# Editing a minibinder against a CSD domain-containing protein

Target, a CSD domain-containing protein: MASGKVNWFNNAKGFGFLRVEGYEEDIFVHYSQIEMEGYKTLKAGQLVQFEKIVEGRKGKQAERVSPATTPATDEPLAMTAQKEETA

Starting binder: SNMTPAEELAFNMRIIRKAMKEPAFGEVAREVYRMVLEAGGLPEDAAFWRATLIDRLAKKTGKSPDEIDAILERIGEQQ

Structure prediction before any mutation:
Amino acid sequence: MASGKVNWFNNAKGFGFLRVEGYEEDIFVHYSQIEMEGYKTLKAGQLVQFEKIVEGRKGKQAERVSPATTPATDEPLAMTAQKEETA
Amino acid sequence: SNMTPAEELAFNMRIIRKAMKEPAFGEVAREVYRMVLEAGGLPEDAAFWRATLIDRLAKKTGKSPDEIDAILERIGEQQ
């Protein structure tokens, strides 16, 4: 699991770019890769986590992106607390 | 969005071709056009190319991504 910051995201169109340390170019993110309940929305400046960056025929893209509010899924010893719930 | 992936690609290609003719956008638009062709022009890539065009134009012109997107929408709806 890695981290990035949303540079910009157009919620109506469902795409944008992340800034990720160690990468000179911004990284594409599509709403189909956003894992969250309810609204699949991101805001400029928002911290996110993602599984990996893939490089394909067209460029680099982030996969399995989520808000950086649930850090425990990667940690072998972490006690997972599900804080996401219905409003 | 009401558009299918194929409709989005077609609309974005119209935008790119028109942007290639604009003085401030032409260099970036030509680069993105070449990238689309090299990648095969696939409908599922439409969002990526639109985002790439917006991002590069915003960086080139100093305008915000939202401002660039609004200009591109207007270009795509004309002619």

All structures and binding effects here are model predictions, so experiments might show something different.

## Step 1: p.Ala39Leu and p.Ala51Thr

Together, p.Ala39Leu and p.Ala51Thr yield a binder predicted to grip the target far less firmly than the starting design, which is kept. Binder Ala39, in helix 2, rests against target Lys58, while Ala51, in helix 3, sits on the target's Phe15, Phe17 and Phe28. The variant has no reliable bound position, so neither edit can be singled out.

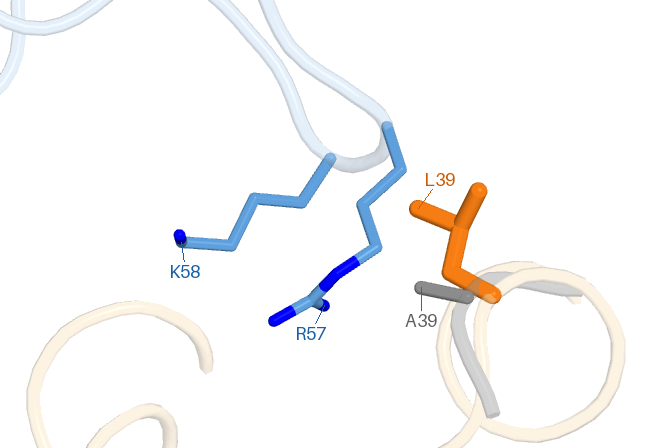
The p.Ala39Leu edit near target Arg57 and Lys58, laid onto the earlier pose, with the old side chain gray, the new one orange and target residues blue. The close-ups each come from a single predicted structure, whose polar contacts are dashed; a bond that most other predictions lack is treated as absent in the text.

## Step 2: p.Leu42Arg and p.Asp55Asn

Computed against the starting design, p.Leu42Arg with p.Asp55Asn is positive for binding, and both edits carry forward. In helix 3, binder Asp55 lies near the like charge of target Asp26. Neutral Asn55 donates a hydrogen bond to that residue, while retaining the bond to target Trp8 and the packing on Trp8 and Phe17. The binder's loop residue 42 still touches target Arg57, but now brings a like charge close. The amide therefore seems the likelier source of the gain, though it is not tested alone.

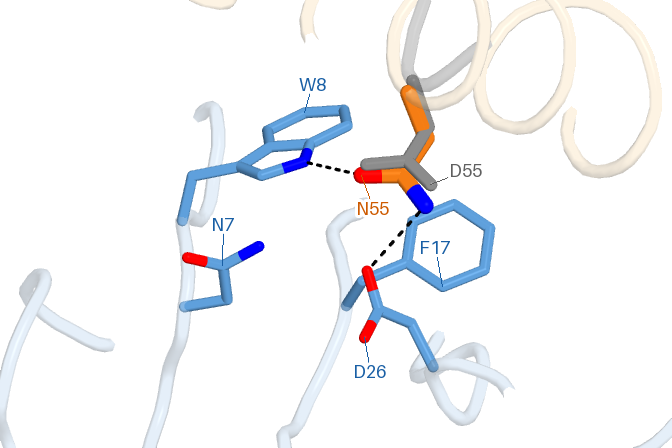
The p.Asp55Asn edit with target Asn7, Trp8, Phe17 and Asp26.

## Step 3: p.Trp49Lys and p.Pro65Phe

The pair p.Trp49Lys and p.Pro65Phe is predicted to impair binding severely and is dropped. Binder Trp49 lies against target Lys58, and Pro65, in helix 4, against target Trp8. The variant cannot be placed with confidence. A lysine might repel Lys58, and a phenylalanine might need more room than the compact proline.

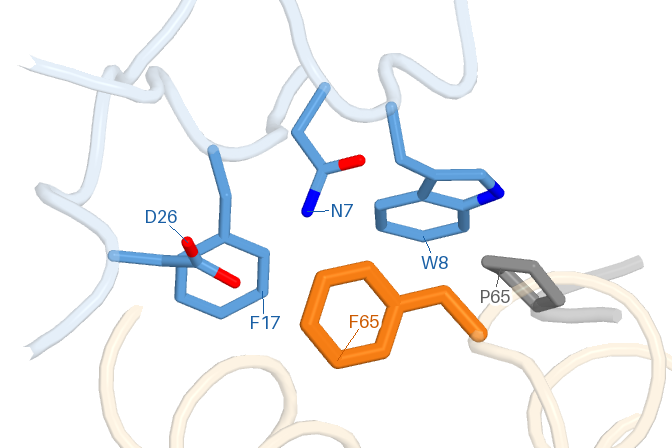
The p.Pro65Phe edit with target Asn7, Trp8, Phe17 and Asp26.

## Step 4: p.Ala51Ile and p.Glu73Gln

With p.Ala51Ile and p.Glu73Gln, interaction with the target is expected to be strongly disfavoured, so neither is kept. No dependable complex emerges. Branched isoleucine may crowd the target phenylalanines that Ala51 fits against, and glutamine lacks the charge for the salt bridge from binder Glu73, in helix 4, to target Lys13.

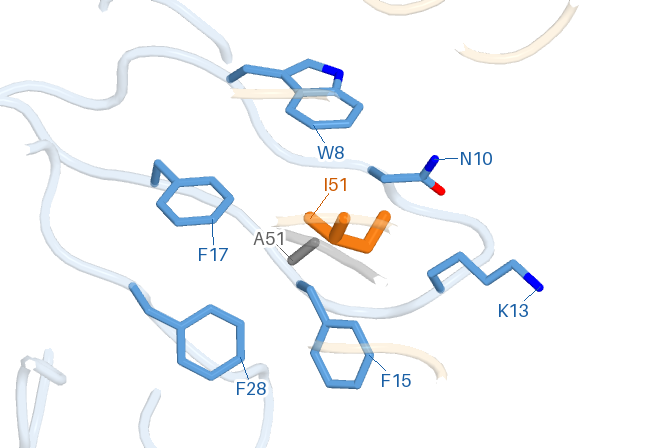
The p.Ala51Ile edit with target Trp8, Asn10, Lys13, Phe15, Phe17 and Phe28.

## Step 5: p.Phe48Trp and p.Asp69Asn

The edits p.Phe48Trp and p.Asp69Asn weaken modelled binding relative to the best design so far, and both are set aside. In helix 3, Trp48 keeps the phenylalanine's contacts with target Phe28 and Lys58, reaches Gly59, Lys60 and Gln61, and hydrogen-bonds to the Lys58 backbone. In helix 4, however, Asn69 only grazes target Asn10 and Lys13, where aspartate forms a hydrogen bond and a salt bridge, respectively. Binder Ala39 and Arg42 also lose touch with the target. These losses may outweigh the larger ring's reach.

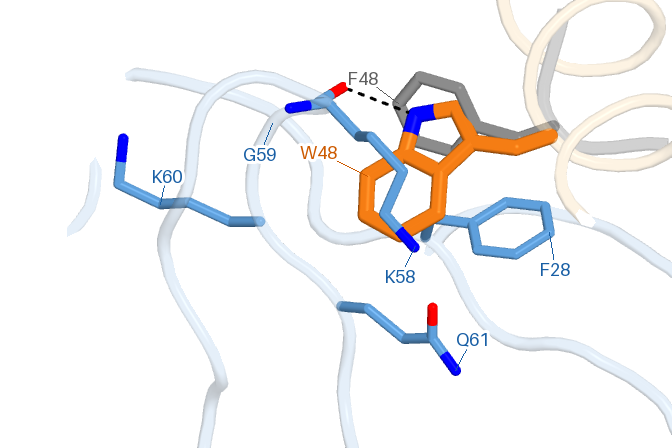
The p.Phe48Trp edit with target Phe28, Lys58, Gly59, Lys60 and Gln61.

## Step 6: p.Asp45Met and p.Asn55Tyr

With p.Asp45Met and p.Asn55Tyr, affinity is estimated to be far below that of the best design so far, which stands. Met45, in helix 3, gives up the aspartate's salt bridges to target Arg57 and Lys58. Tyr55 lies against target Phe17, Glu25 and Asp26 and bonds to the Asp26 backbone, but leaves Trp8, which binder Asp66 now hydrogen-bonds. The salt bridges from binder Glu44 to target Arg57 and from binder Lys59 to target Asp26 also vanish, suggesting widespread loss of charge pairing.

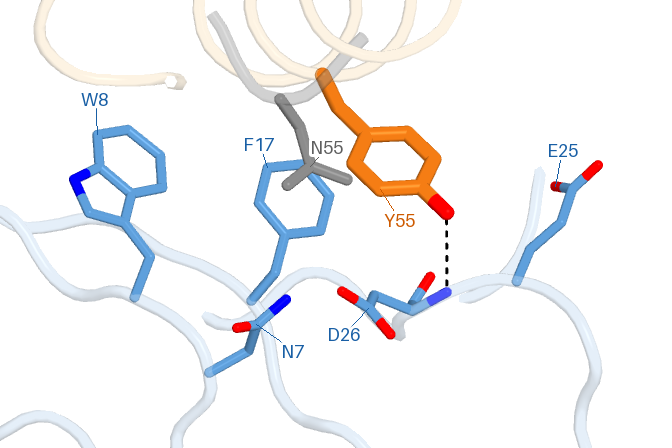
The p.Asn55Tyr edit with target Asn7, Trp8, Phe17, Glu25 and Asp26.

## Step 7: p.Ala47Val and p.Asn55Phe

Combining p.Ala47Val and p.Asn55Phe gives a much looser predicted grip than the best design so far, and both are discarded. Val47, in helix 3, touches target Phe15 as alanine does. Phe55 contacts target Asn7, Phe17 and Asp26 but cannot make asparagine's hydrogen bonds. Binder Asp66 again bonds to target Trp8, apparently without making up the loss.

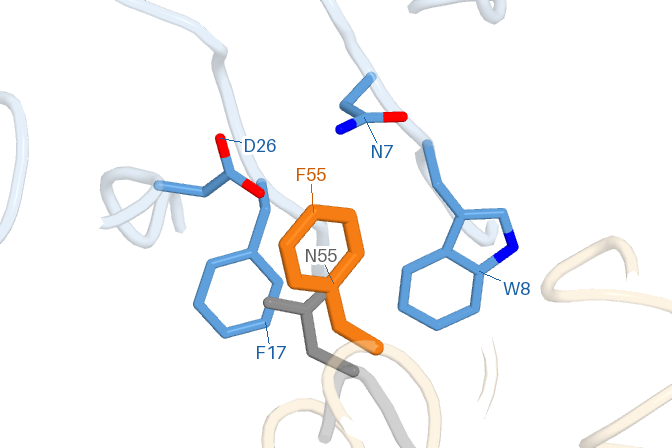
The p.Asn55Phe edit with target Asn7, Trp8, Phe17 and Asp26.

## Step 8: p.Ile54Leu, p.Asn55Ser and p.Pro65Gly

The computed effect of p.Ile54Leu, p.Asn55Ser and p.Pro65Gly is strongly negative for binding, so the best design so far remains. All three original residues touch target Trp8, and Ile54, in helix 3, also meets target Phe15. The variant's placement is uncertain, perhaps because reshaping one side chain and trimming the others leaves Trp8 poorly enclosed.

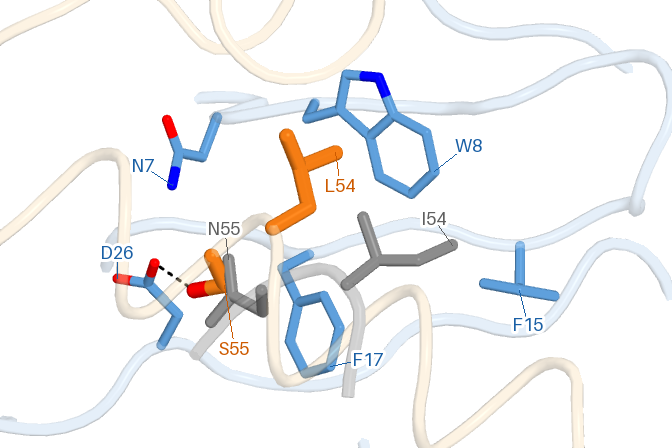
The p.Asn55Ser and p.Ile54Leu edits with target Asn7, Trp8, Phe15, Phe17 and Asp26.

## Step 9: p.Asn12Leu, p.Ala47Pro and p.Glu77Arg

The set p.Asn12Leu, p.Ala47Pro and p.Glu77Arg is predicted to improve binding, and all three carry forward. Binder positions 12, in helix 1, and 77, in helix 4, make no persistent target contact before or after. Pro47 merely brushes target Phe15, Phe28 and His30, whereas alanine rests on Phe15, and binder Phe48 gains contact with target Gly59. These small shifts do not clearly explain the gain.

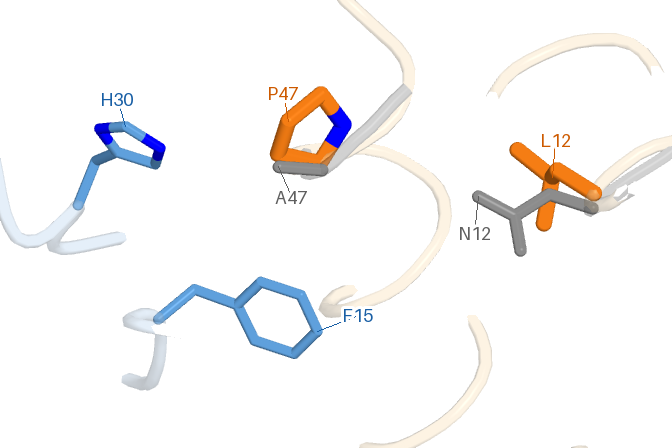
The p.Ala47Pro and p.Asn12Leu edits, shown with target Phe15 and His30.

## Step 10: p.Phe48Asn and p.Arg50His

Under p.Phe48Asn and p.Arg50His, interaction is predicted to be favoured over the best design so far, and both are adopted. Asn48 no longer touches target Gly59, but stays against Phe28 and Lys58 and adds a hydrogen bond to Gln61. In helix 3, Arg50 places a positive charge near target Lys13, whereas the largely neutral His50 nestles against that lysine and still meets Phe15. Binder Ala39 also gains contact with target Arg57. The new bond and the eased repulsion could both contribute.

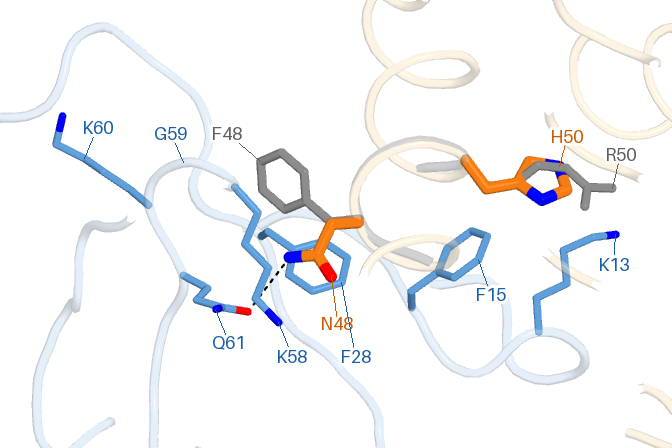
The p.Phe48Asn and p.Arg50His edits with target Lys13, Phe15, Phe28, Lys58, Gly59, Lys60 and Gln61.

## Step 11: p.Asp45Glu and p.Trp49Gln

As modelled, p.Asp45Glu and p.Trp49Gln greatly weaken binding, and neither is retained. Glu45 keeps the negative charge yet loses the salt bridges to target Arg57 and Lys58, so side-chain length may matter too. Gln49 lacks tryptophan's steady contact with Lys58, which binder Met35 now touches. The links from binder Glu44 to target Arg57 and from binder Asn48 to target Gln61 also disappear.

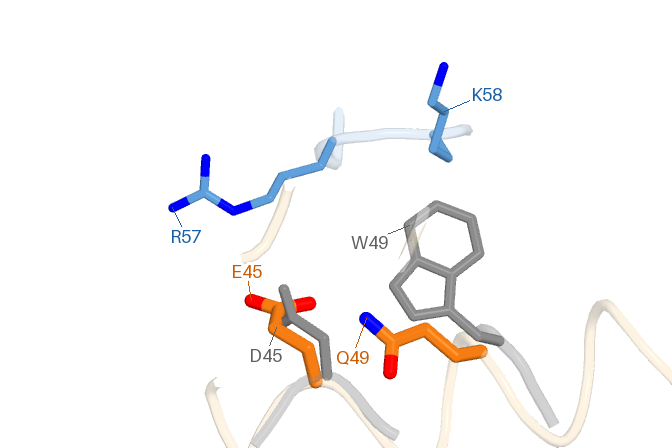
The p.Asp45Glu and p.Trp49Gln edits with target Arg57 and Lys58.

## Step 12: p.Asn55Tyr and p.Glu73Lys

The estimated affinity with p.Asn55Tyr and p.Glu73Lys is much lower than that of the best design so far, which is unchanged. No trustworthy binding arrangement is found. Tyrosine removes the amide that links target Trp8 and Asp26, while lysine could turn the attraction to target Lys13 into repulsion.

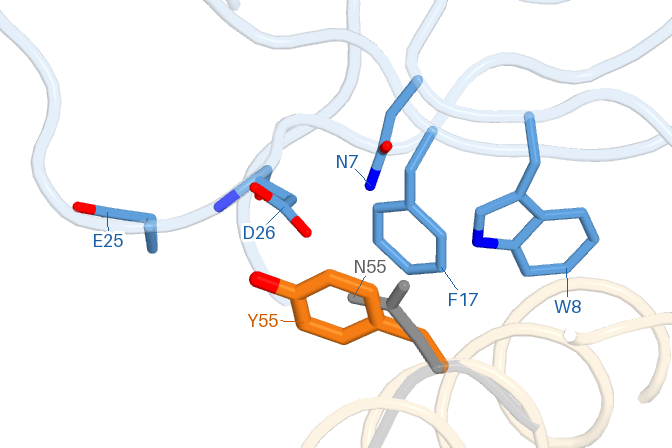
The p.Asn55Tyr edit, laid onto the earlier pose, with target Asn7, Trp8, Phe17, Glu25 and Asp26.

## Step 13: p.Asp45Gly and p.Ala51Ser

The edits p.Asp45Gly and p.Ala51Ser yield a binder expected to hold the target far less firmly, and are dropped. Its position on the target is unresolved. Glycine cannot pair with target Arg57 or Lys58 and may loosen helix 3. Serine is small, but its hydroxyl may suit the target's phenylalanine rings less well than alanine's methyl.

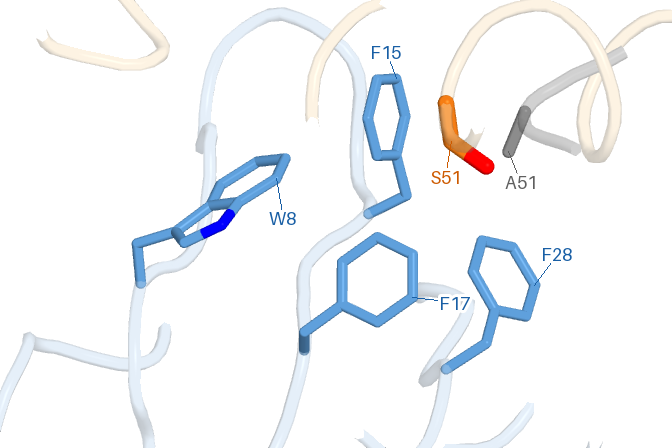
The p.Ala51Ser edit with target Trp8, Phe15, Phe17 and Phe28.

## Step 14: p.Ala39Leu, p.Pro47Gly and p.Asn55Val

Computed against the best design so far, p.Ala39Leu, p.Pro47Gly and p.Asn55Val are sharply negative for binding, and none is kept. In that design, binder Ala39 meets target Arg57, and Pro47 rests on target Phe15 and His30. The variant gives no convincing complex. Leucine adds bulk, glycine removes a packing surface and valine lacks a hydrogen-bonding side chain, so any could be responsible.

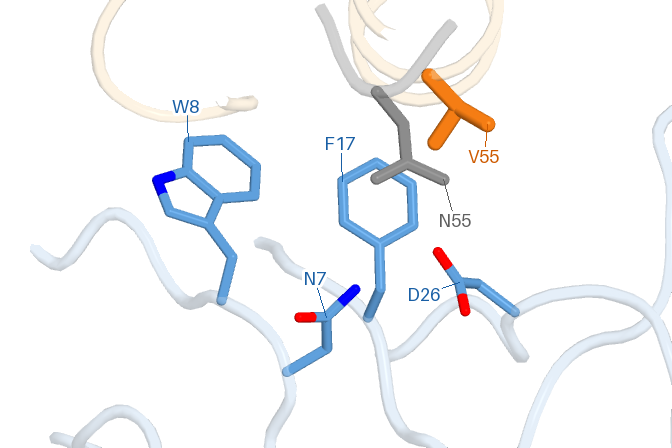
The p.Asn55Val edit with target Asn7, Trp8, Phe17 and Asp26.

## Step 15: p.Ile54Ser and p.Glu73Asp

Pairing p.Ile54Ser with p.Glu73Asp is expected to impair binding heavily, so the best design so far stays. The model cannot settle on a pose. Serine removes most of the hydrophobic surface offered to target Trp8 and Phe15, and aspartate, although still acidic, may be too short to reach target Lys13.

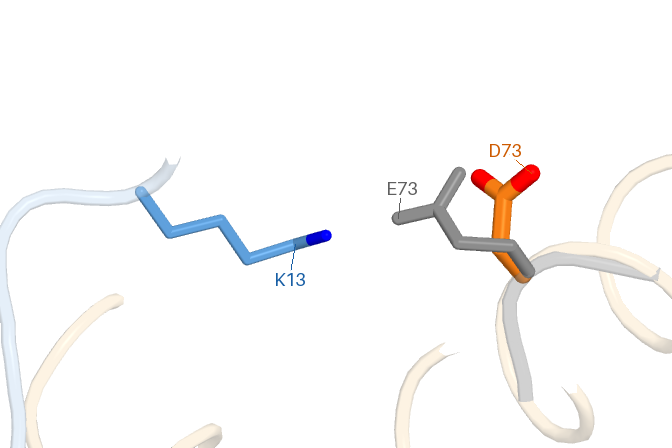
The p.Glu73Asp edit, laid onto the earlier pose, with target Lys13.

## Step 16: p.Trp49Glu and p.Asn55Leu

With p.Trp49Glu and p.Asn55Leu, interaction is predicted to be heavily disfavoured, and both are discarded. Glu49 forms a salt bridge with target Lys58, and the backbone of binder Met35 bonds to that lysine too. However, binder Asp45 loses its bridge to Lys58, and Glu44 its bridge to target Arg57. Leu55 touches target Phe17 and Asp26 without asparagine's hydrogen bonds. The new charge pair thus seems to displace an existing one.

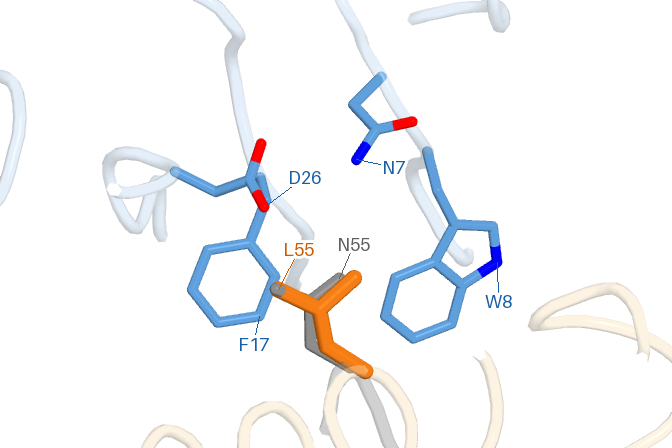
The p.Asn55Leu edit with target Asn7, Trp8, Phe17 and Asp26.

## Step 17: p.Asn55Ile, p.Asp69Met and p.Glu73Tyr

By prediction, p.Asn55Ile, p.Asp69Met and p.Glu73Tyr weaken binding drastically, and none carries forward. The variant has no reliable docked position. The edits remove both acids that pair with target Lys13, along with the groups that hydrogen-bond to target Trp8, Asn10 and Asp26, which plausibly accounts for the loss.

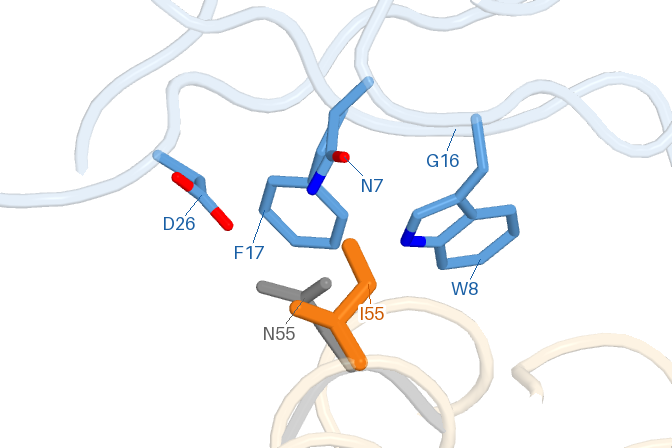
The p.Asn55Ile edit, laid onto the earlier pose, with target Asn7, Trp8, Gly16, Phe17 and Asp26.

## Step 18: p.Ala39Gln, p.Asn48Ser and p.Ile54Tyr

With p.Ala39Gln, p.Asn48Ser and p.Ile54Tyr, estimated affinity falls far below that of the best design so far, which is retained. The binding geometry is uncertain. Serine may fall short of target Gln61, while glutamine beside target Arg57, or tyrosine against target Trp8 and Phe15, may fit poorly.

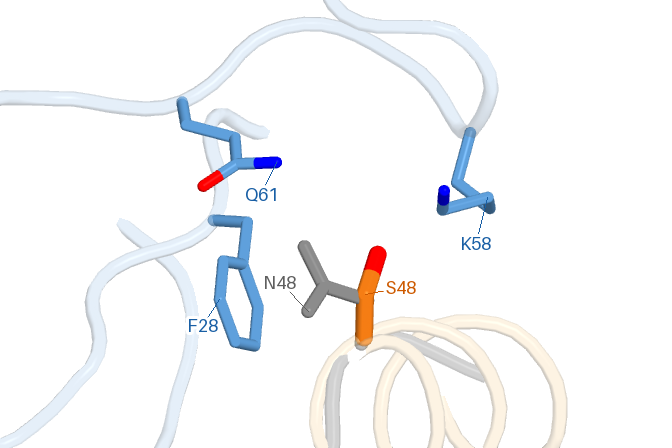
The p.Asn48Ser edit with target Phe28, Lys58 and Gln61.

## The final design and what the target wants

The best design overall comes from step 10 and carries p.Asn12Leu, p.Leu42Arg, p.Ala47Pro, p.Phe48Asn, p.Arg50His, p.Asp55Asn and p.Glu77Arg. It is predicted to bind far better than the starting design, with a confidently modelled interface.

Final binder: SNMTPAEELAFLMRIIRKAMKEPAFGEVAREVYRMVLEAGGRPEDAPNWHATLINRLAKKTGKSPDEIDAILERIGRQQ

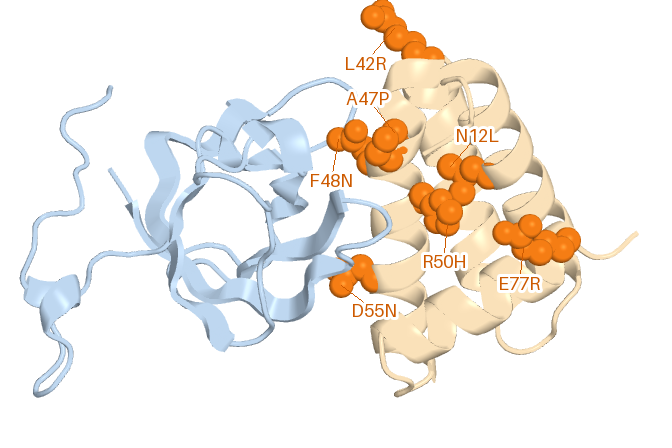
The final complex, with the target pale blue, the binder pale orange and side chains that differ from the start as orange spheres.

Because edits always come in groups, preferences at single positions are inferences. The predictions favor compact nonpolar side chains on the target's aromatic strands: binder Ala51 on Phe15, Phe17 and Phe28, Ile54 on Trp8 and Phe15, Pro47 on Phe15 and His30, and Pro65 on Trp8. Beside these, they favor neutral polar groups, with binder Asn55 bonding to target Trp8 and Asp26, Asn48 bonding to target Gln61, and His50 resting against target Lys13.

Around the rim, the predictions favor well-placed opposite charges. Binder Glu44 and Asp45 engage target Arg57, Asp45 also pairs with target Lys58, Asp69 and Glu73 hold target Lys13, and binder Lys59 meets target Asp26. Binder Ala39 and Trp49 add packing against Arg57 and Lys58, respectively, and Arg42 is tolerated near Arg57 despite its charge. The changes to avoid, on these predictions, are enlarging Ala39 or Ala51, replacing Trp49, Ile54 or Pro65, trading Asn55 for a hydrophobic, aromatic or shorter side chain, and removing or resizing the acids that pair with the target's basic residues.